The starting design was an 87-residue helical minibinder set against a glycosyltransferase family 2 protein from Actinomycetes, whose sequence here may represent a single domain.

Target sequence: MRTRRRYGAYVLPGDPTWLERTLSRYYPLLDRLVMPVPVDGRGWTGAPIPAAECLAIARRVDTRGILQVLEGQWTAPADPLSADTAQRQAAIAALGDGVDWVLQLDNDELLPDPQVLDTAVDRAESLGLNAVELPMRVLFRRTRRTVLEVVAADGRPRYEYPGTVAVRAGTTLAEARRVAEPYLRLLVEGDDRSLQVVRPAEEGEHRMAALRPEQAIVHNSWARSPAEIRTKMRSWGHAKDAAYGRYYWTVWWPSPVTWRLLRDVHPFARGLWPRLAPTADG

Starting design: MRALRELFRGLPPEVRRFLERFLDALARGDPRAVEALRRFYREGPPPDADPDDPDREEYIAAAIALYILDYSPPDSPEYRFIARVLD

Predicted complex (target, then binder):
């Protein structure tokens, strides 16, 4: 008789907007669930975060009572990325050896078909790899009438890989969700336009085209309220003056009307977000 | 003006028509259009602007005019035109 694979997950207490939706999607797979909650209610930069709200949401989803709260403190204003990495690493350690794989989907990353996790993990195990990346579509703007996503210059869907979404238990993280060891990047069949796919594979990067477009993660990203976007832009260090105000009301705010005109719409990185298009997926 | 018309081809027809009238008013030095663009440049849309209904044509036209500053080369006629109005 084959022993079934045991999944754990951690969810961070910083972003409540999609947490119920995203956690609910993969929660049935889990044997263990951890939320690393800062004792002082402060995030990586030292700014307050809505940890109590996130915890309340996670408890509502946790119908089997498997949620473990891990208390700690993960603030490093001079190096928030190190606090990010440390918080995730502490959560992985708290899940312990009672799970085989740890899911590390962010709270705004909707996995539409959780069965792809078994497929991805099976392939990673067969290749001797301890980490998996899945493709993500990026949502840019949401109104009552319109949801816009980032698409390739030719208007076709394109994908991003912001970090590994599943790691084998005990894996060491190098930078946020990224690992310093070989990993598996699952591709959407026929993807010839995503920037992280069209470039040559990096050392340690293993690629396999195995997914349909509808199986890609839907990343809420920038499709948030005006207040959330203004807050997001203020937290980006150098976006403190006219630059974020100008981008906000010339690119992001009018995009439900102007999207056909807009090109190169990332606020800082040229070429990263070539075009926008309406989508039903949001 | 040809380059500007190419930028506008993807817009809804009513927005394009309003934008062309707005740019014509700016070219004539219409004080109402000039002040609308300068105010938008300084302050952005009103705080109570509905992000779900950006059909307020003057705000959209102003946003597009200012987007032209970011999109167009600094030596282009459209850049110099908008920059002069804001000067």
């Amino acid at each position: 008789m084959r022993t079934r694979r045991r999944y754990g997950a951690y969810v961070l207490p910083g972003d409540p907007t999609w947490l119920e939706r995203t956690l609910s999607r993969y929660y049935p797979l889990l044997d263990r669930l951890v939320m690393p909650v800062p004792v002082d209610g402060r995030g990586w930069t030292g700014a307050p975060i809505p940890a109590a709200e996130c915890l309340a949401i996670a408890r509502r989803v946790d119908t089997r009572g498997i949620l473990q709260v891990l208390e700690g403190q993960w603030t490093a204003p001079a190096d928030p990325l190190s606090a990010d990495t440390a918080q995730r690493q502490a959560a992985i350690a708290a899940l312990g050896d009672g799970v085989d794989w740890v899911l590390q989907l962010d709270n705004d990353e909707l996995l539409p078909d959780p069965q792809v996790l078994d497929t991805a993990v099976d392939r990673a195990e067969s290749l001797g790899l301890n980490a998996v990346e899945l493709p993500m579509r990026v949502l840019f703007r949401r109104t009552r009438r319109t949801v816009l996503e980032v698409v390739a210059a030719d208007g076709r869907p394109r994908y991003e890989y912001p970090g590994t979404v599943a790691v084998r238990a005990g894996t060491t993280l190098a930078e946020a969700r990224r690992v310093a060891e070989p990993y598996l990047r699952l591709l959407v069949e026929g993807d010839d336009r995503s920037l992280q796919v069209v470039r040559p594979a990096e050392e340690g990067e293993h690629r396999m085209a195995a997914l349909r477009p509808e199986q890609a993660i839907v990343h809420n990203s920038w499709a948030r309220s005006p207040a959330e976007i203004r807050t997001k832009m203020r937290s980006w260090g150098h976006a403190k003056d006219a630059a974020y105000g100008r981008y906000y009301w010339t690119v992001w705010w009018p995009s439900p009307v102007t999207w056909r005109l807009l090109r190169d719409v990332h606020p800082f990185a040229r070429g990263l977000w070539p075009r926008l298009a309406p989508t039903a997926d949001g | 003006m040809r380059a500007l018309r190419e930028l506008f081809r993807g817009l809804p027809p009513e927005v394009r028509r309003f934008l062309e009238r707005f740019l014509d008013a700016l070219a004539r030095g219409d004080p109402r259009a000039v002040e609308a663009l300068r105010r938008f440049y300084r302050e952005g849309p009103p705080p109570d602007a509905d992000p779900d209904d950006p059909d307020r044509e003057e705000y959209i036209a102003a946003a597009i005019a200012l987007y032209i500053l970011d999109y167009s080369p600094p030596d282009s006629p459209e850049y110099r035109f908008i920059a002069r109005v804001l000067d």

All structures were predicted, and all outcomes were computed from their interfaces rather than measured. Residues numbered below 88 belong to the binder, and higher numbers to the target.

The binder's fourth helix lay along a largely hydrophobic stretch of the target, with Y59 on W253, I60 on P254 and V257, A63 on P254, I64 on T258 and L261, and Y67 on V251, L261 and L262. Its D70 formed a salt bridge with R246. The preceding loop covered W249 and W253 and directed aspartates toward R144 and R145. Each round altered the best design so far, the incumbent, and was compared with it.

The first round made the substitution Y67→L, and the variant ranked worse. The tyrosine had both packed against the target and hydrogen-bonded to the backbone of R263. Leucine is shorter and has no hydroxyl, so it probably could not do both jobs. The variant could not be docked with confidence.

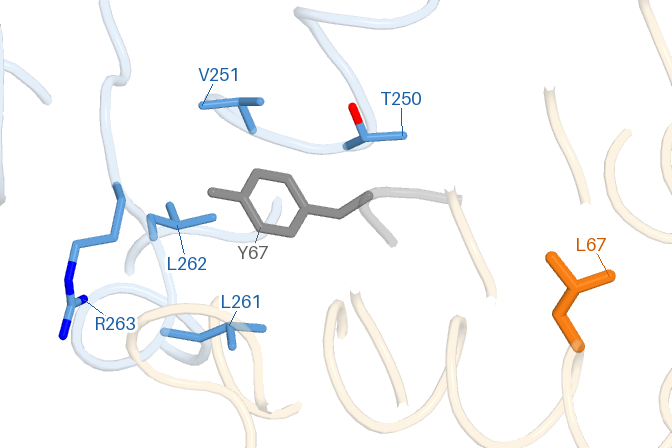
Y67→L overlaid on the earlier pose near target V251, L261, L262 and R263, with the old side chain gray, the new one orange and target residues blue. Dashes in these pictures mark polar contacts in a single prediction; only those that persist from model to model count as bonds in the text.

In round 2, D70→Q left computed binding about the same. Glutamine still rested against R246, but exchanged the salt bridge for a hydrogen bond to T250. One polar interaction apparently compensated for the other, and the aspartate stayed.

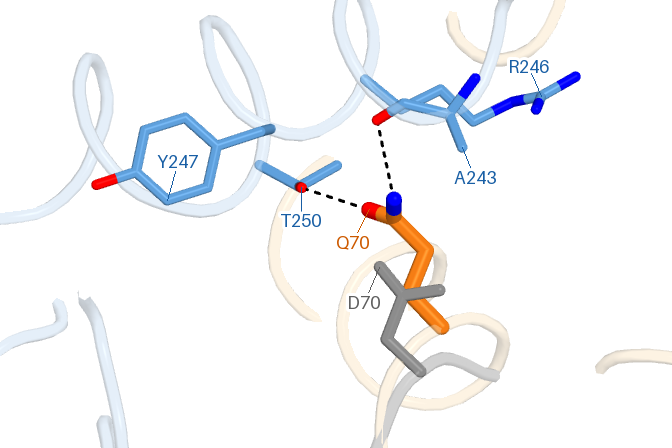
D70→Q beside target R246 and T250.

L66→Q, in round 3, was expected to hurt. The leucine had only grazed R246 and T250, yet no reliable pose emerged without it. Such light contact does not explain the result, although a nonpolar side chain here may have helped to hold the fourth helix in place.

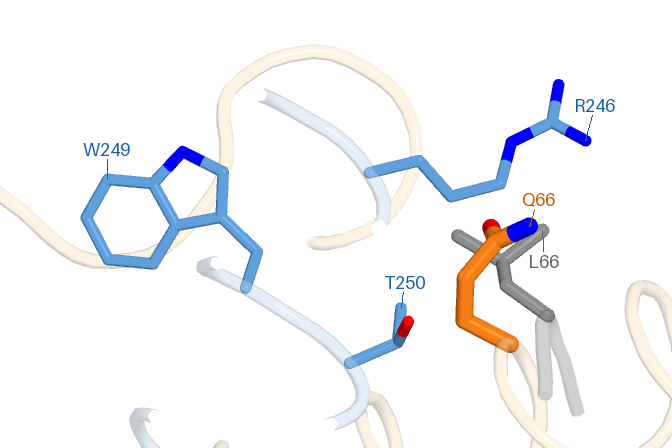
L66→Q with target R246, W249 and T250.

Round 4 combined G10→A with A63→L, and computed binding went down. G10 had lain at the fringe of R260, while A63 had sat directly on P254. A leucine may have been too bulky for that close approach, but the new pose was uncertain and neither substitution was tested alone.

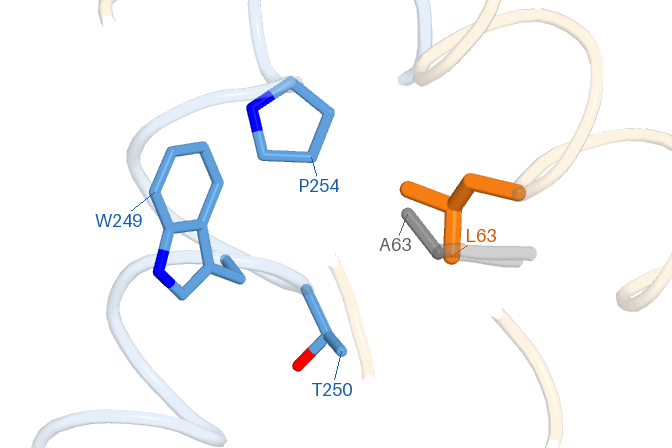
A63→L near target W249, T250 and P254.

With Y67→I in round 5, the design was less likely to bind, by the model, and its placement was unresolved. Like leucine, isoleucine is hydrophobic but offers neither an aromatic face to V251, L261 and L262 nor a hydrogen bond to R263. Hydrophobicity alone appeared insufficient here.

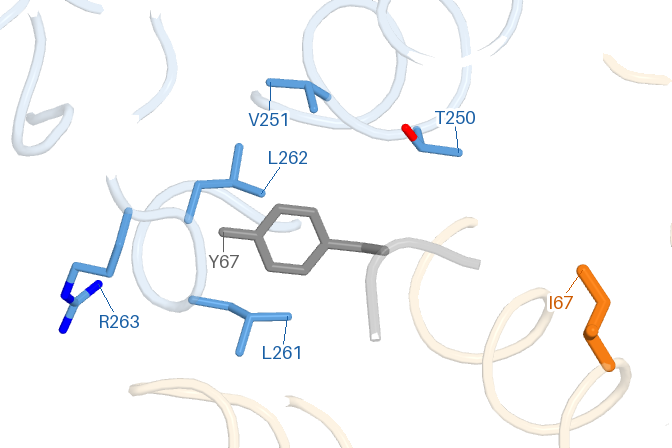
Y67→I overlaid on the earlier pose near target V251, L261, L262 and R263.

The pair V15→F and I60→S ranked worse in round 6. Both original residues had packed on V257, and I60 on P254 as well. Serine would remove much of that nonpolar cover, while phenylalanine might crowd it. With no dependable pose, the two effects could not be separated.

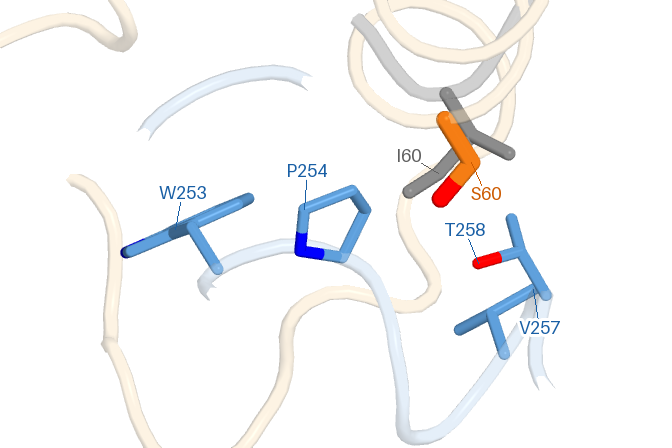
I60→S among target W253, P254, V257 and T258.

Round 7 introduced L7→R and L66→H, which together were expected to hurt. L7 had rested on L261, and L66 had skirted R246 and T250. The model found no convincing arrangement for the variant. The result echoed the earlier polar replacement of L66, though it could not be assigned to either position.

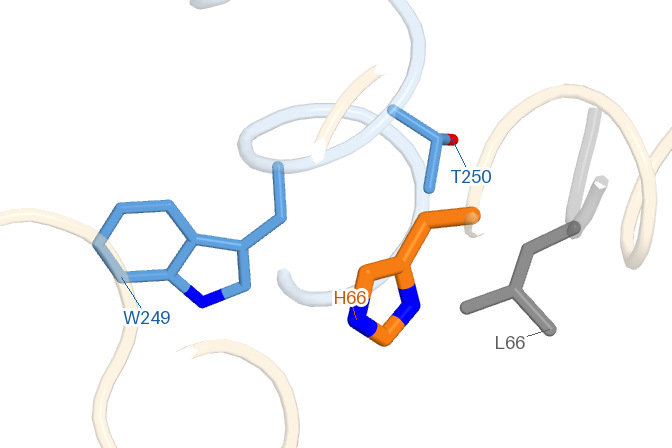
L66→H next to target W249 and T250.

Y41→W ranked about level with the incumbent in round 8. The tyrosine had brushed W249, whereas the tryptophan lay against R246, whose flat, charged end suits an aromatic ring. Meanwhile the binder's F40 lost its packing on W249, which may have cancelled any gain. The substitution was not retained.

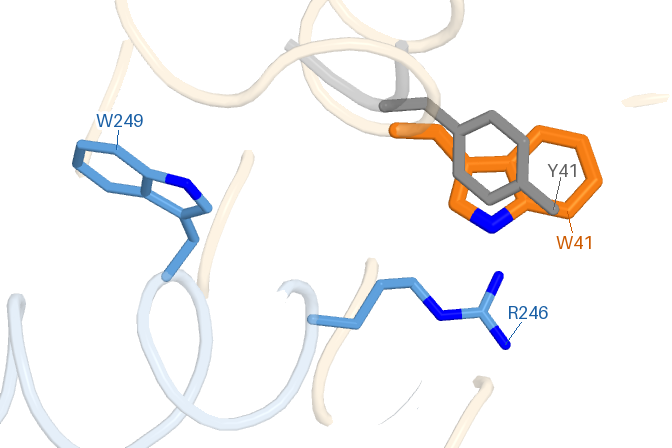
Y41→W with target R246 and W249.

In round 9, D52→E raised computed binding. The aspartate had hardly reached the target loop at T143, R144 and R145. Glutamate hydrogen-bonded to T143 and T146, made a backbone hydrogen bond with R145, and packed against R145 and P256. Since the charge was unchanged, the extra methylene probably supplied the reach needed to engage the loop. This variant became the incumbent.

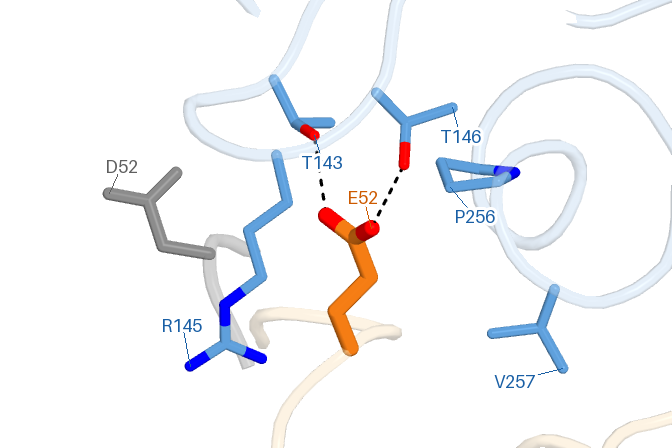
D52→E, with the old binder overlaid on the new pose, near target T143, R145, T146 and P256.

P51→A, in round 10, was expected neither to help nor to hurt. In the incumbent the proline lay on W253 and P256, and alanine kept only the contact with W253. The lost packing seemed dispensable, perhaps because E52 also covered P256. Proline remained.

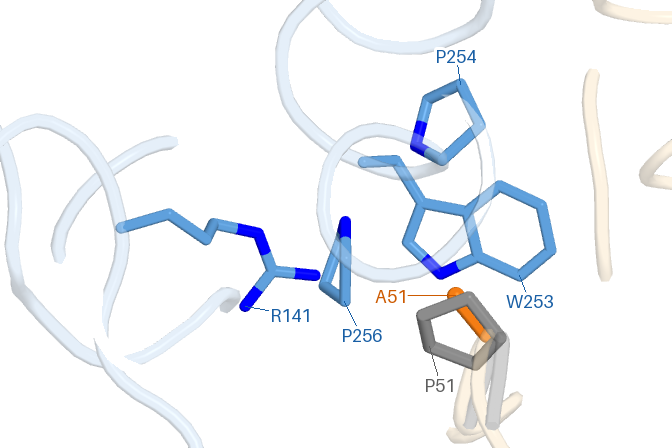
P51→A near target W253 and P256.

Round 11 made the substitution E43→D, and the design ranked better. Neither residue, at the end of the third helix, touched the target consistently, and elsewhere the binder's L11 lost its packing on L261. The contacts therefore did not explain the gain. D43 was carried forward.

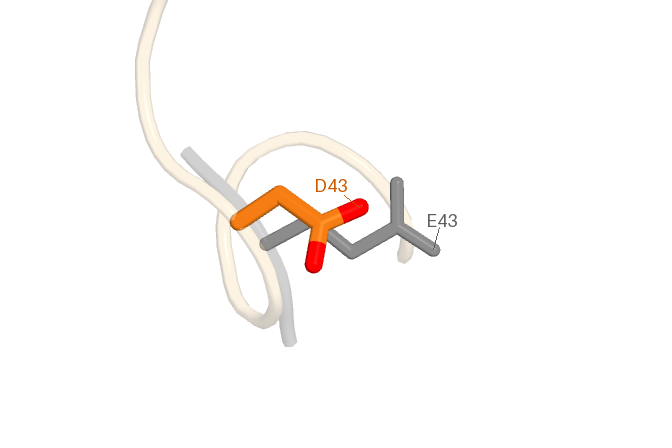
E43→D, with no target residue close enough to be drawn.

G44→L, E52→R and A63→Y entered together in round 12, and computed binding fell sharply. G44 had been at the margin of W249, E52 had hydrogen-bonded to T143 and T146, and A63 had sat on P254. Arginine would bring a positive charge beside R145, while the other substitutions would add bulk where there had been little. Any of these could have contributed, and no trustworthy pose was available to distinguish them.

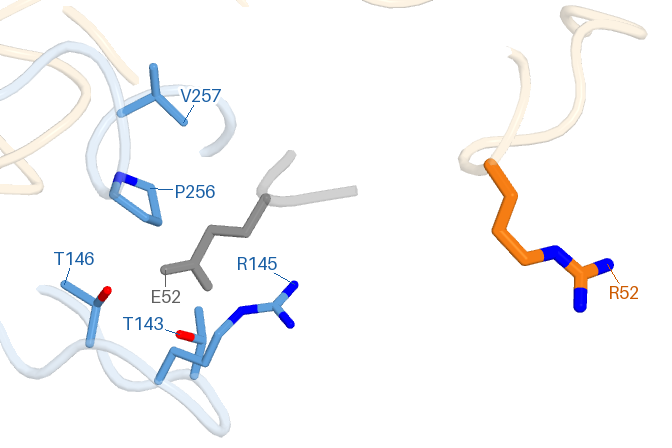
E52→R overlaid on the earlier pose near target T143, R145, T146 and P256.

Round 13 repeated Y67→L on the current incumbent, and it ranked far worse. The tyrosine had kept its packing on V251, L261 and L262 and its bond to the R263 backbone, and the leucine variant again lacked a credible pose. The gains made elsewhere had evidently not reduced the dependence on this residue.

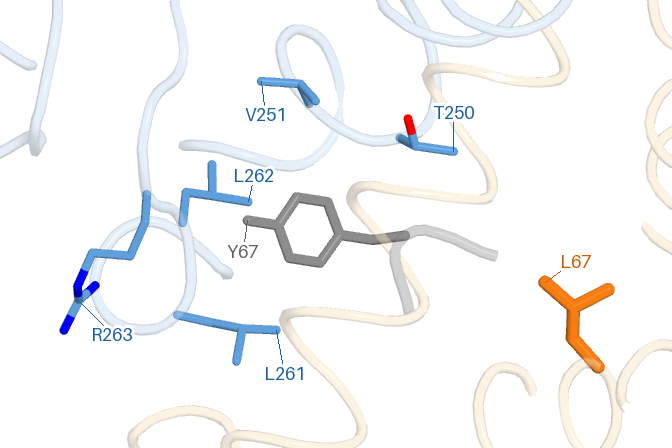
Y67→L overlaid on the incumbent's pose near target V251, L261, L262 and R263.

Together, L7→R and Y59→F made the design more likely to bind, by the model, in round 14. Arginine only skimmed L261, where leucine had packed, and phenylalanine preserved the contact with W253 without the hydroxyl. These contacts offered no clear reason for the gain, and neither substitution could be credited alone. Arginine was at least acceptable at position 7, which pointed toward L66→H as the likelier problem in round 7. Both substitutions were kept.

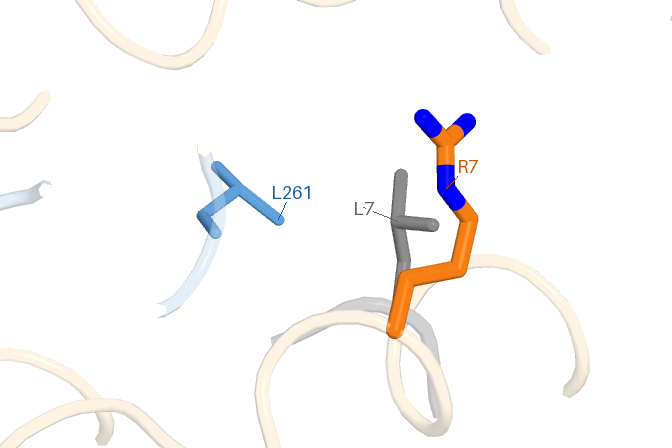
L7→R beside target L261.

In round 15, R7→E lowered computed binding. Both side chains made only glancing contact with L261, so packing did not account for the difference. A simple charge argument also failed, since the nearby R260 and R263 might have been expected to welcome glutamate. Arginine's length or its ability to donate hydrogen bonds may have mattered more, and it stayed.

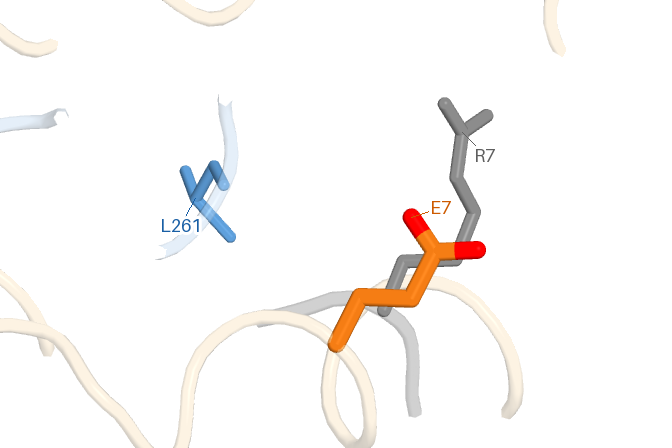
R7→E beside target L261.

Round 16 brought G10→L, D24→E and Y41→D, a combination that was expected to help. Leucine packed on R260, where glycine had made a backbone hydrogen bond. The aspartate formed a salt bridge with R246, on which the tyrosine had by then come to rest, while position 24 had no steady contact in either form. Elsewhere, L66 settled on T250 and D70 regained its packing on R246. Against this, A49 lost its packing on W253, and the backbone hydrogen bonds from P47 to R230 and from E52 to R145 disappeared. The new salt bridge and nonpolar contacts plausibly outweighed those losses, although no substitution was isolated. All three passed into the incumbent.

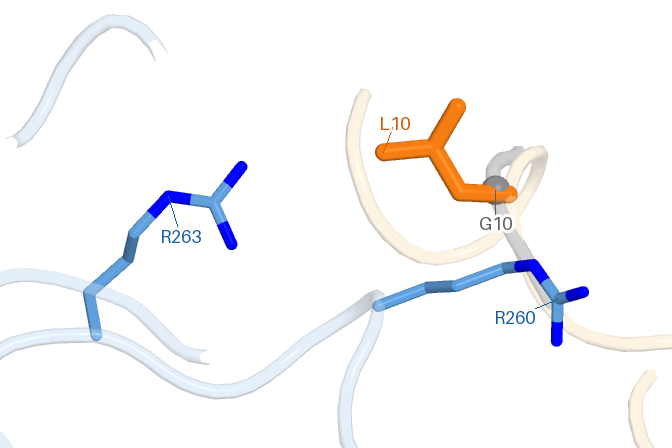
G10→L with target R260 and R263.

I82→V ranked worse in round 17. Neither residue, in the fifth helix, made lasting contact with the target, and the binder's Y71 actually gained packing on V251. The interface thus offered no explanation, though the smaller side chain may have loosened the binder's own fold. Isoleucine was retained.

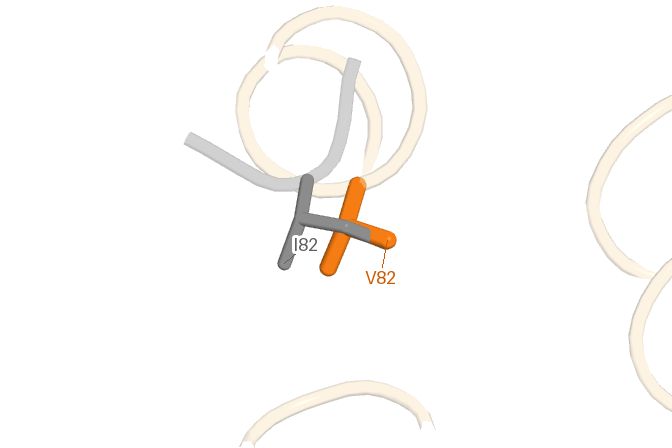
I82→V, with no target residue near enough to be shown.

The best design overall was the one from round 16, carrying L7→R, G10→L, D24→E, Y41→D, E43→D, D52→E and Y59→F. It ranked far better than the starting design, and its interface was predicted with confidence.

Final design: MRALRERFRLLPPEVRRFLERFLEALARGDPRAVEALRRFDRDGPPPDADPEDPDREEFIAAAIALYILDYSPPDSPEYRFIARVLD

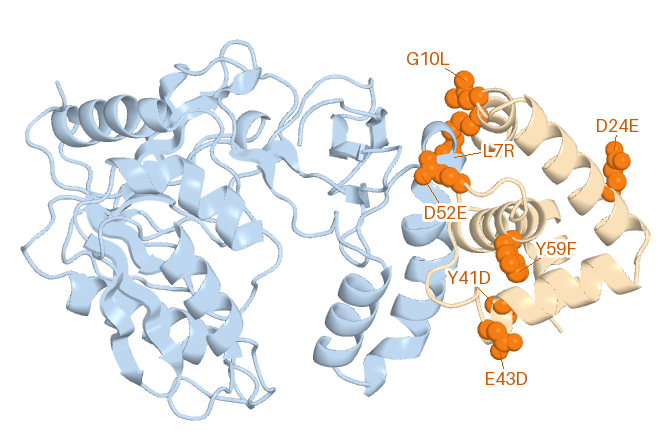
The whole final complex, with the target pale blue, the binder pale orange and the side chains that differ from the start shown as orange spheres.

The predictions favored a binder that covered the target's hydrophobic stretch from W249 to L262 with closely fitted nonpolar side chains. The clearest requirement was tyrosine at position 67, packing on V251, L261 and L262 while hydrogen-bonding to the R263 backbone. Around it, I60, A63, I64 and L66 continued the cover, F40, P45, P51 and F59 lay on the tryptophans, and L4, F8, L10 and V15 met the region from V257 to L261. R7, preferred to glutamate, hydrogen-bonded to the L261 backbone in the final model despite the like charge of R263 nearby.

At the edges, the predictions favored acidic residues with enough reach: glutamate at 52 for T143 and T146, D50 for R145, and D41 and D70 for R246, although glutamine served about as well at 70. They disfavored leucine or isoleucine at 67, polar residues at 66 and shortening of I82. On weaker evidence, drawn only from combined substitutions, they also argued against bulk at 15, 44 or 63, serine at 60 and a positive charge at 52.